# Designing a minibinder against a clostridial L,D-TPase domain

The target was an L,D-TPase catalytic domain-containing protein from Clostridia.

Target sequence: MEPGGYDFTYFDTDMVKFVNDNNIKSPTINLITTNLKNRLTYVFKKGQNNQWELIYKWSCTVGKPSTPTITGTFYITGRKPYFGSDTYRVKYATRIRGSYYYHSILFNAEGTEIIDDRLGEALSHGCIRLAVENAQWIYDNVLDTTTVVIY

Starting binder sequence: MFNEKQKIIIEYLLKLGKVFRGGFSLEEVKKFFEEIFEEYKEYFNEYLLKYYREIKKALNNPEFKDKQAKETAEDLVTDMFEDVVEGKFLKELQ

Modelled complex:
Amino acid sequence: MEPGGYDFTYFDTDMVKFVNDNNIKSPTINLITTNLKNRLTYVFKKGQNNQWELIYKWSCTVGKPSTPTITGTFYITGRKPYFGSDTYRVKYATRIRGSYYYHSILFNAEGTEIIDDRLGEALSHGCIRLAVENAQWIYDNVLDTTTVVIY
Amino acid sequence: MFNEKQKIIIEYLLKLGKVFRGGFSLEEVKKFFEEIFEEYKEYFNEYLLKYYREIKKALNNPEFKDKQAKETAEDLVTDMFEDVVEGKFLKELQ
Repeated sequence: MEPGGYDFTYFDTDMVKFVNDNNIKSPTINLITTNLKNRLTYVFKKGQNNQWELIYKWSCTVGKPSTPTITGTFYITGRKPYFGSDTYRVKYATRIRGSYYYHSILFNAEGTEIIDDRLGEALSHGCIRLAVENAQWIYDNVLDTTTVVIY
Repeated sequence: MFNEKQKIIIEYLLKLGKVFRGGFSLEEVKKFFEEIFEEYKEYFNEYLLKYYREIKKALNNPEFKDKQAKETAEDLVTDMFEDVVEGKFLKELQ
């Protein structure tokens, strides 16, 4: 996946400058970016003069090298309160594209106990894991069509 | 961003999403699903009508319990939404 014309000079060092220098558009008041190398997810709100203001910066776990997280520009298109299997579930899932979601750290199948809370790692099968309260924030507050940029 | 045709269908999808997240019974969901479709049906091409039919089929599937019917239908709505924001329905008109 090619970056498609973004200037990535500040992507690893100053995400605020990255989103504003590139004049990244979102149909809603929010914009989300994730830096896969640094394992950081950023949430912006539209501020004065159409500038993006950073409101959150969160550690995240991303896809492992063999099952990487997708890269590109995407739009939020749905959410699930949880999903999982007989052995685990994740909560507050917000869809990036296809089978790729932002969601919580891992719980047991019943959703009553945390079984894997590792963040800042490349461990998943491609989804982006967040602390429970942070996954919940996106789930509750980020409207469908919001732009997500992942590189 | 989204062109005018995408914006109209996104409006439809946003209304439908509120129905699935609104805590309504399956029968209420079926009713609202059809009412919202009637409001927007003139903007549906054949690509979008395939989704409508699949969502309707899921909601009316006699083998599904109510929760399963709603969840299956909502998954289809999410898939439709993704296609719409990516503009796929514009290129594959039949």

All structures and binding outcomes here were computed predictions, not laboratory measurements.

## Helix 1, helix 4 and the N-terminal loop

The starting binder served as the first template, the best design so far. The first candidate changed it by G17Q in helix 1, Y47L in helix 3 and E63K in a loop, all at positions without steady target contact. Predicted binding was greatly reduced. No reliable complex emerged, and the original contacts did not explain why.

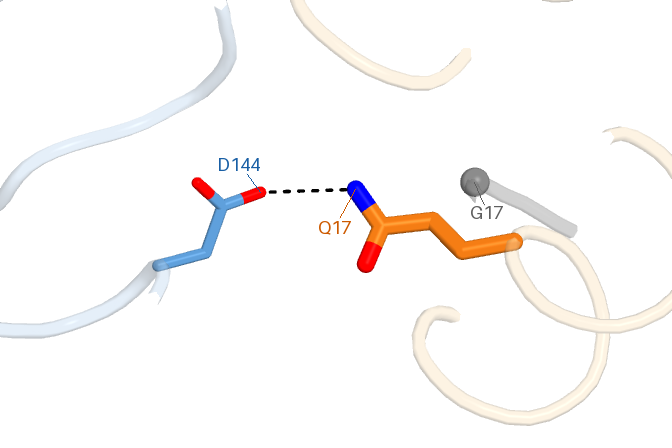
G17Q is shown near the target's Asp144, with the old side chain gray, the new one orange and target residues blue. Here and below, any dashes link polar atoms that lie close in one sampled model; a bond that most other predictions lack is treated as absent in the text.

Next came M1L in the N-terminal loop, with F81D and E86K in helix 4. Met1 had packed against the target's Lys25, Ser26 and Pro27, and Phe81 against its Thr77, Asp144 and Thr145, while Glu86 formed a salt bridge with its Arg97. The modelled interaction got much weaker. The binder's placement became uncertain, possibly because Asp81 and Lys86 each faced a like charge.

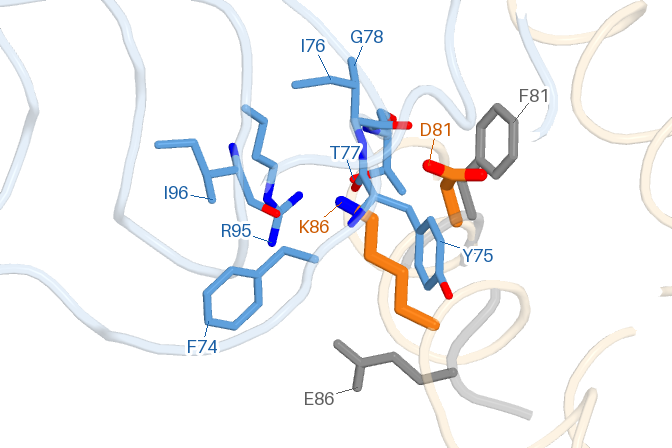
F81D and E86K are overlaid on the template's pose near the target's Tyr75, Thr77 and Arg95.

G17Q was then paired with E42K in helix 2, where neither original residue had steadily touched the target. Predicted binding was essentially unchanged, so the template stayed. Gln17 hydrogen-bonded to the target's Asp144 and Thr77 backbone, and Lys42 made no lasting contact. The binder's Glu82 lost its packing against that threonine, perhaps offsetting the new bonds.

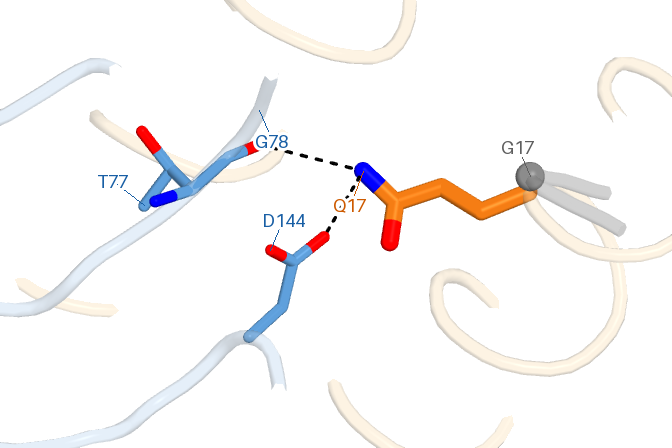
G17Q is shown with the target's Thr77, Gly78 and Asp144.

Another candidate combined F2L in the N-terminal loop with T78Y and D79R in helix 4. Phe2 had rested against the target's Pro27, Tyr75 and Thr145, while the target's Arg95 packed against Thr78 and formed a salt bridge with Asp79. Predicted affinity decreased sharply, and no dependable pose was found. Replacing a salt bridge with two facing arginines was a plausible cause, although either other change could have contributed.

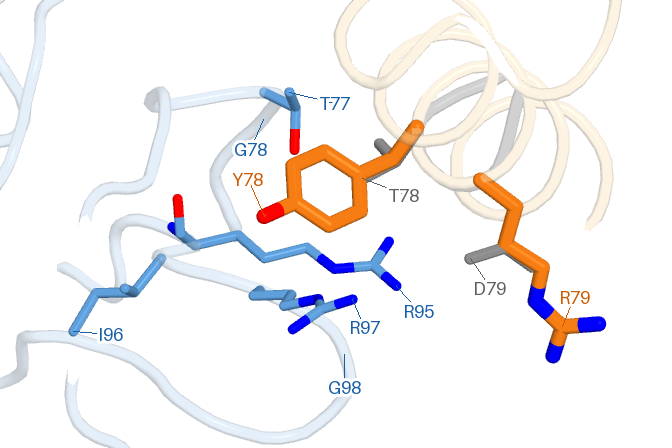
T78Y and D79R are overlaid on the template's pose beside the target's Thr77, Arg95 and Arg97.

M1I and F2Y altered only the loop that lay against the target's Lys25 to Pro27, Tyr75 and Thr145. This candidate underperformed badly in silico and could not be placed reliably. The patch may have poorly accommodated isoleucine's branching or tyrosine's added hydroxyl.

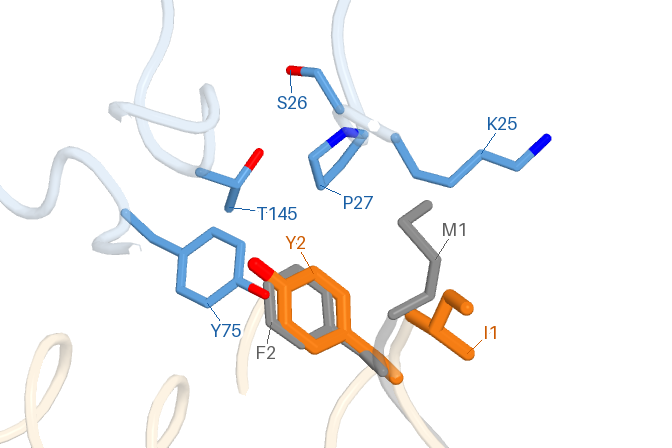
M1I and F2Y are overlaid on the template's pose near the target's Lys25, Pro27 and Tyr75.

F2Y was also tried with E74S in helix 4. Phe2 had the packing just described, while Glu74 only grazed the target's Arg79. The candidate was predicted to bind far more weakly, with no settled pose. Two such results cast suspicion on Tyr2, whose hydroxyl would be costly to bury, but neither isolated it.

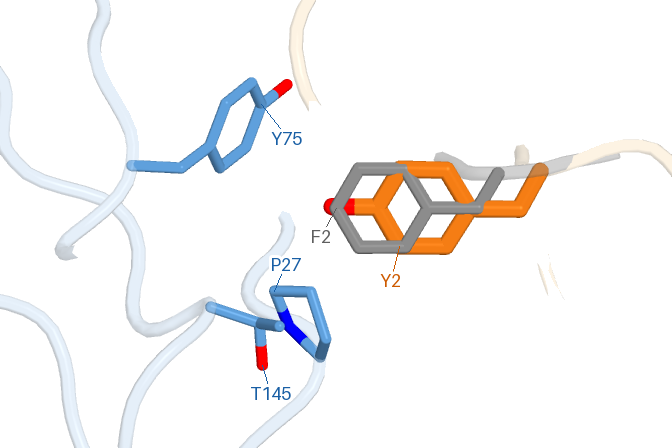
F2Y is overlaid on the template's pose among the target's Pro27, Tyr75 and Thr145.

## Around the target's arginines

R21Y replaced a helix 1 arginine near the target's like-charged Arg79, while E86K replaced the salt-bridge partner of its Arg97. Predicted binding fell steeply, leaving the complex ill defined. Any relief of repulsion at position 21 may have been outweighed by new repulsion at position 86.

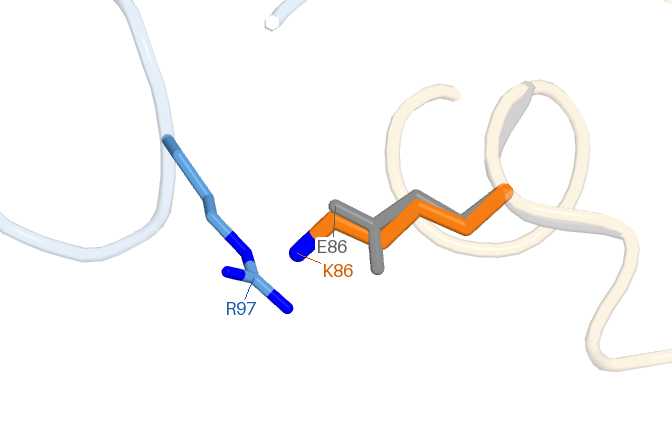
E86K is overlaid on the template's pose beside the target's Arg97.

G22A changed a helix 1 residue with no steady target contact, and T78S trimmed the threonine lying against the target's Arg95. Predicted affinity increased, and both changes entered the template. Ser78 kept that packing and added a hydrogen bond to the backbone of the target's Thr77, although the binder's Glu82 stopped packing against that residue. The smaller serine may have reached the backbone more easily, while Ala22, still without steady contact, may have stabilized its helix.

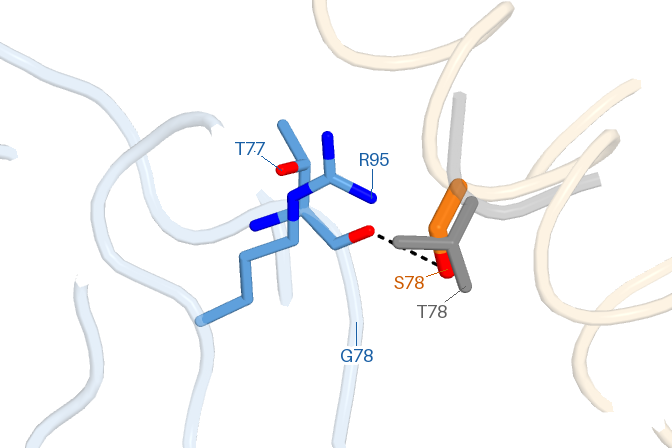
T78S is shown with the target's Thr77, Gly78 and Arg95.

## The target's Leu143 to Thr145 patch

L14E in helix 1 came with K67L and E74I in helix 4. The old residues had only brushed the target's Asp144, Tyr82 and Arg79, respectively. The modelled interaction became far weaker, and no trustworthy pose remained. A glutamate near the target's Asp144 may have been repelled, since charges interact even without close packing.

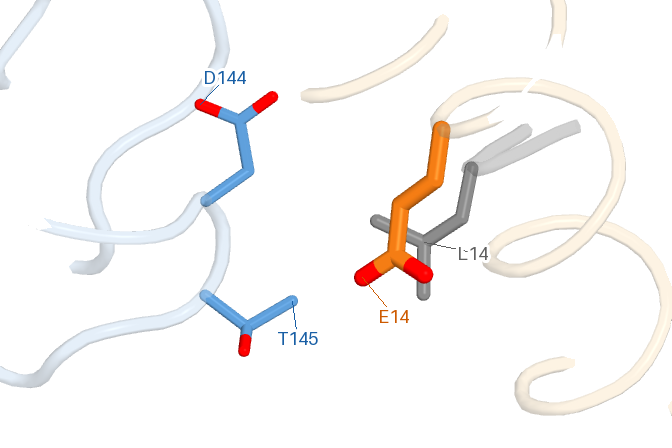
L14E is shown near the target's Asp144 and Thr145.

G17Q returned alongside E54K in helix 3 and F81A. Of the old residues, only Phe81 had steady contacts, with the target's Thr77, Asp144 and Thr145. This candidate outperformed the template in silico and replaced it.

The pose shifted. Gln17 packed against the target's Leu143 and Asp144, hydrogen-bonding to the aspartate's backbone and side chain. Ala81 only skimmed the surface, and Lys54 made no steady contact. The binder's Ile10 gained packing against the target's Pro27 and Thr145, and the binder's Leu14 also met that proline, while Met1 lost its packing. Removing the bulky ring may have let helix 1 settle closer, which could explain why G17Q had brought no gain in earlier combinations.

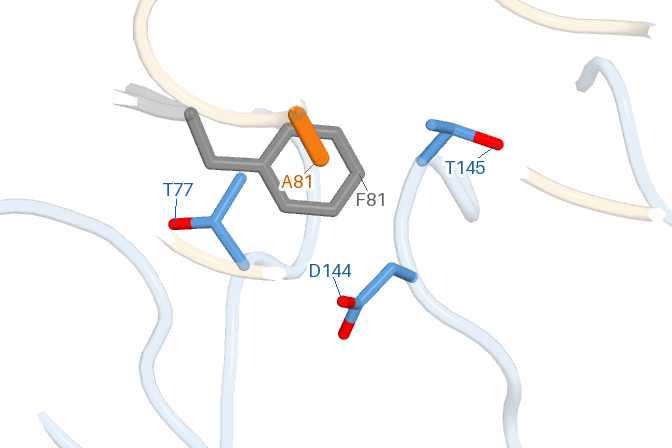
F81A is shown with the target's Thr77, Asp144 and Thr145.

L14K and K18R followed, both in helix 1. Leu14 had packed against the target's Pro27, Thr28 and Leu143, and Lys18 against that same leucine. Predicted affinity decreased greatly. Arg18 retained its contact, whereas Lys14 traded the packing for a hydrogen bond to the target's Pro27 backbone. That bond probably could not repay the loss of nonpolar contact.

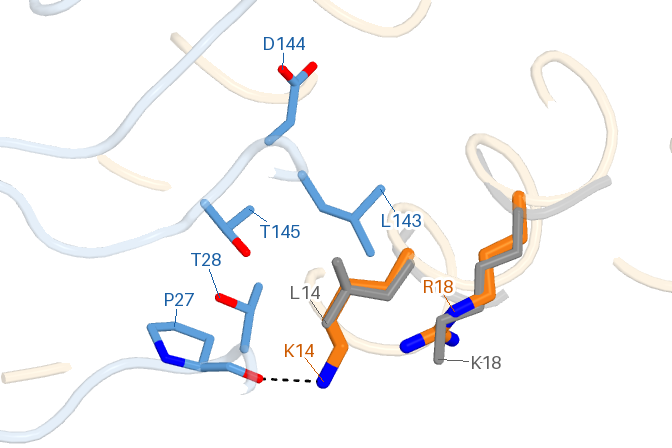
L14K and K18R are shown with the target's Pro27, Thr28 and Leu143.

S78Q and E86D changed a serine that by then hydrogen-bonded to the target's Asp144 and a glutamate paired with its Arg97. The candidate was predicted to bind much more weakly. Asp86 preserved the salt bridge, but Gln78 lost the hydrogen bond and lay against the target's Gly78. The binder's Leu14 also left the target's Pro27. Glutamine was perhaps too long for this site.

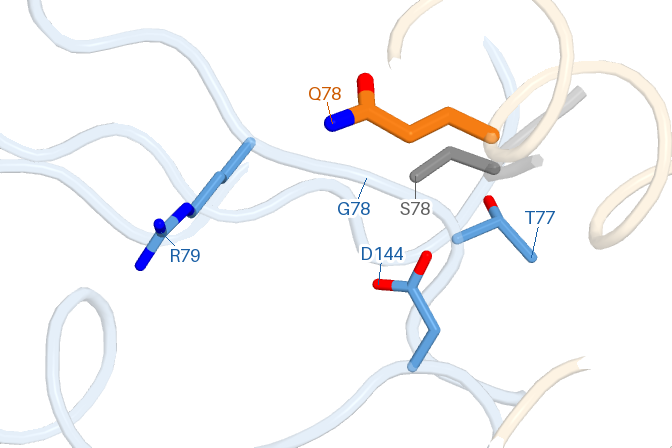
S78Q is shown with the target's Thr77, Gly78, Arg79 and Asp144.

M1W was combined with Q17D. Met1 had only a glancing contact with the target's Tyr75, whereas Gln17 packed against its Leu143 and hydrogen-bonded to its Asp144. Predicted binding was severely reduced, without a reliable pose. Aspartate lacks glutamine's hydrogen-bond donor and probably repelled the target's Asp144, though the bulky tryptophan could also have mattered.

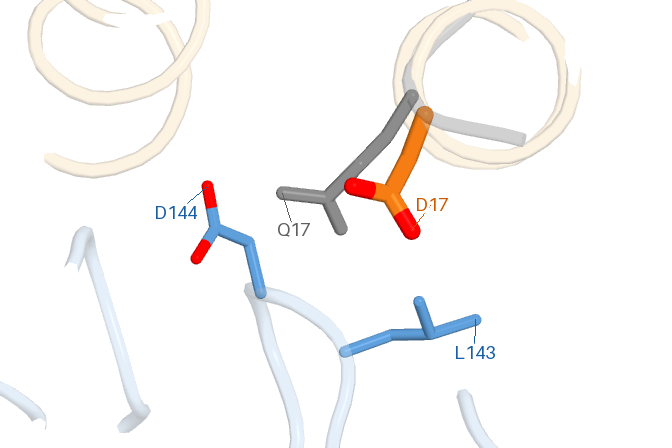
Q17D is overlaid on the template's pose beside the target's Leu143 and Asp144.

## Behind the interface and along its edge

F44L in a loop and L76V in helix 4 altered residues with no steady target contact. The modelled interaction got stronger, and this candidate became the template. Neither new residue engaged the target, but the binder's Ala81 gained packing against the target's Asp144, while the binder's Leu14 lost it with the target's Pro27. Direct contacts did not explain the gain, which may have reflected repacking within the binder.

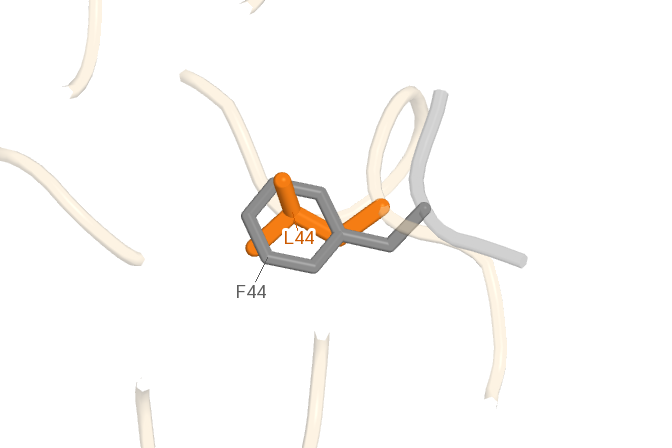
F44L is shown with no target residue close enough to be drawn.

V85A and E86T shortened two helix 4 side chains. Val85 had packed against the target's Tyr75 and Thr145, while Glu86 by then scarcely reached its Arg97. The candidate underperformed by a wide margin in silico. Ala85 kept only the tyrosine contact, Thr86 had no steady partner, and the binder's Arg21 lost packing against the target's Leu143. Reduced nonpolar contact was a likely cause, though the lost negative charge may have contributed.

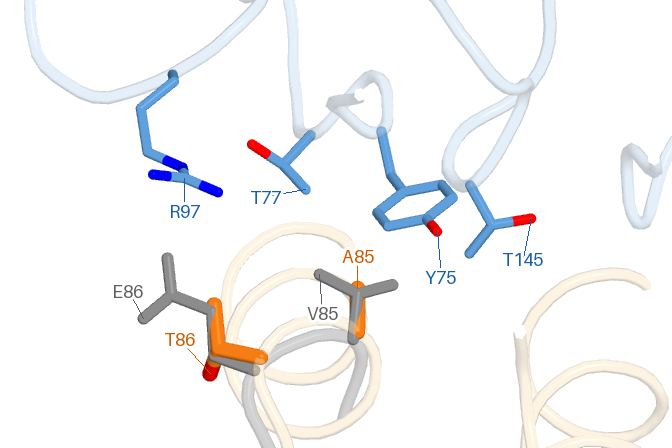
V85A and E86T are shown with the target's Tyr75, Thr77, Arg97 and Thr145.

## The whole interface

The best design carried G17Q, G22A, F44L, E54K, L76V, T78S and F81A. It had a confidently modelled interface and was predicted to bind far more tightly than the starting binder.

Final binder sequence: MFNEKQKIIIEYLLKLQKVFRAGFSLEEVKKFFEEIFEEYKEYLNEYLLKYYRKIKKALNNPEFKDKQAKETAEDVVSDMAEDVVEGKFLKELQ

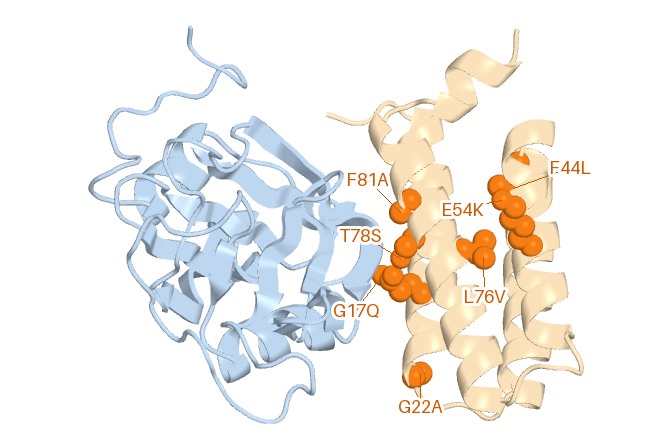
The final complex is shown with the target pale blue, the binder pale orange and side chains that differ from the start as orange spheres.

The predictions favored neutral hydrogen-bond donors around the target's Asp144, namely the binder's Gln17 and compact Ser78, with a small Ala81 alongside. They also favored nonpolar packing by Phe2 on the target's Pro27 and Tyr75, Ile10 and Leu13 on its Thr145, Leu14 on its Thr28 and Leu143, and Val85 on its Tyr75 and Thr145. The binder's acidic Glu74 and Glu82 paired with the target's Arg79 and Arg95, respectively. The binder's long Lys18 and Arg21 lay against the target's Leu143, with Arg21 also hydrogen-bonding to the target's Val142 backbone.

The predictions disfavored candidates with charge at binder position 14, acids at 17 or 81, positive charge at 79 or 86, large residues at 78, alanine at 85, or leucine or tyrosine at 2. Because every candidate combined changes, these individual preferences remained inferences.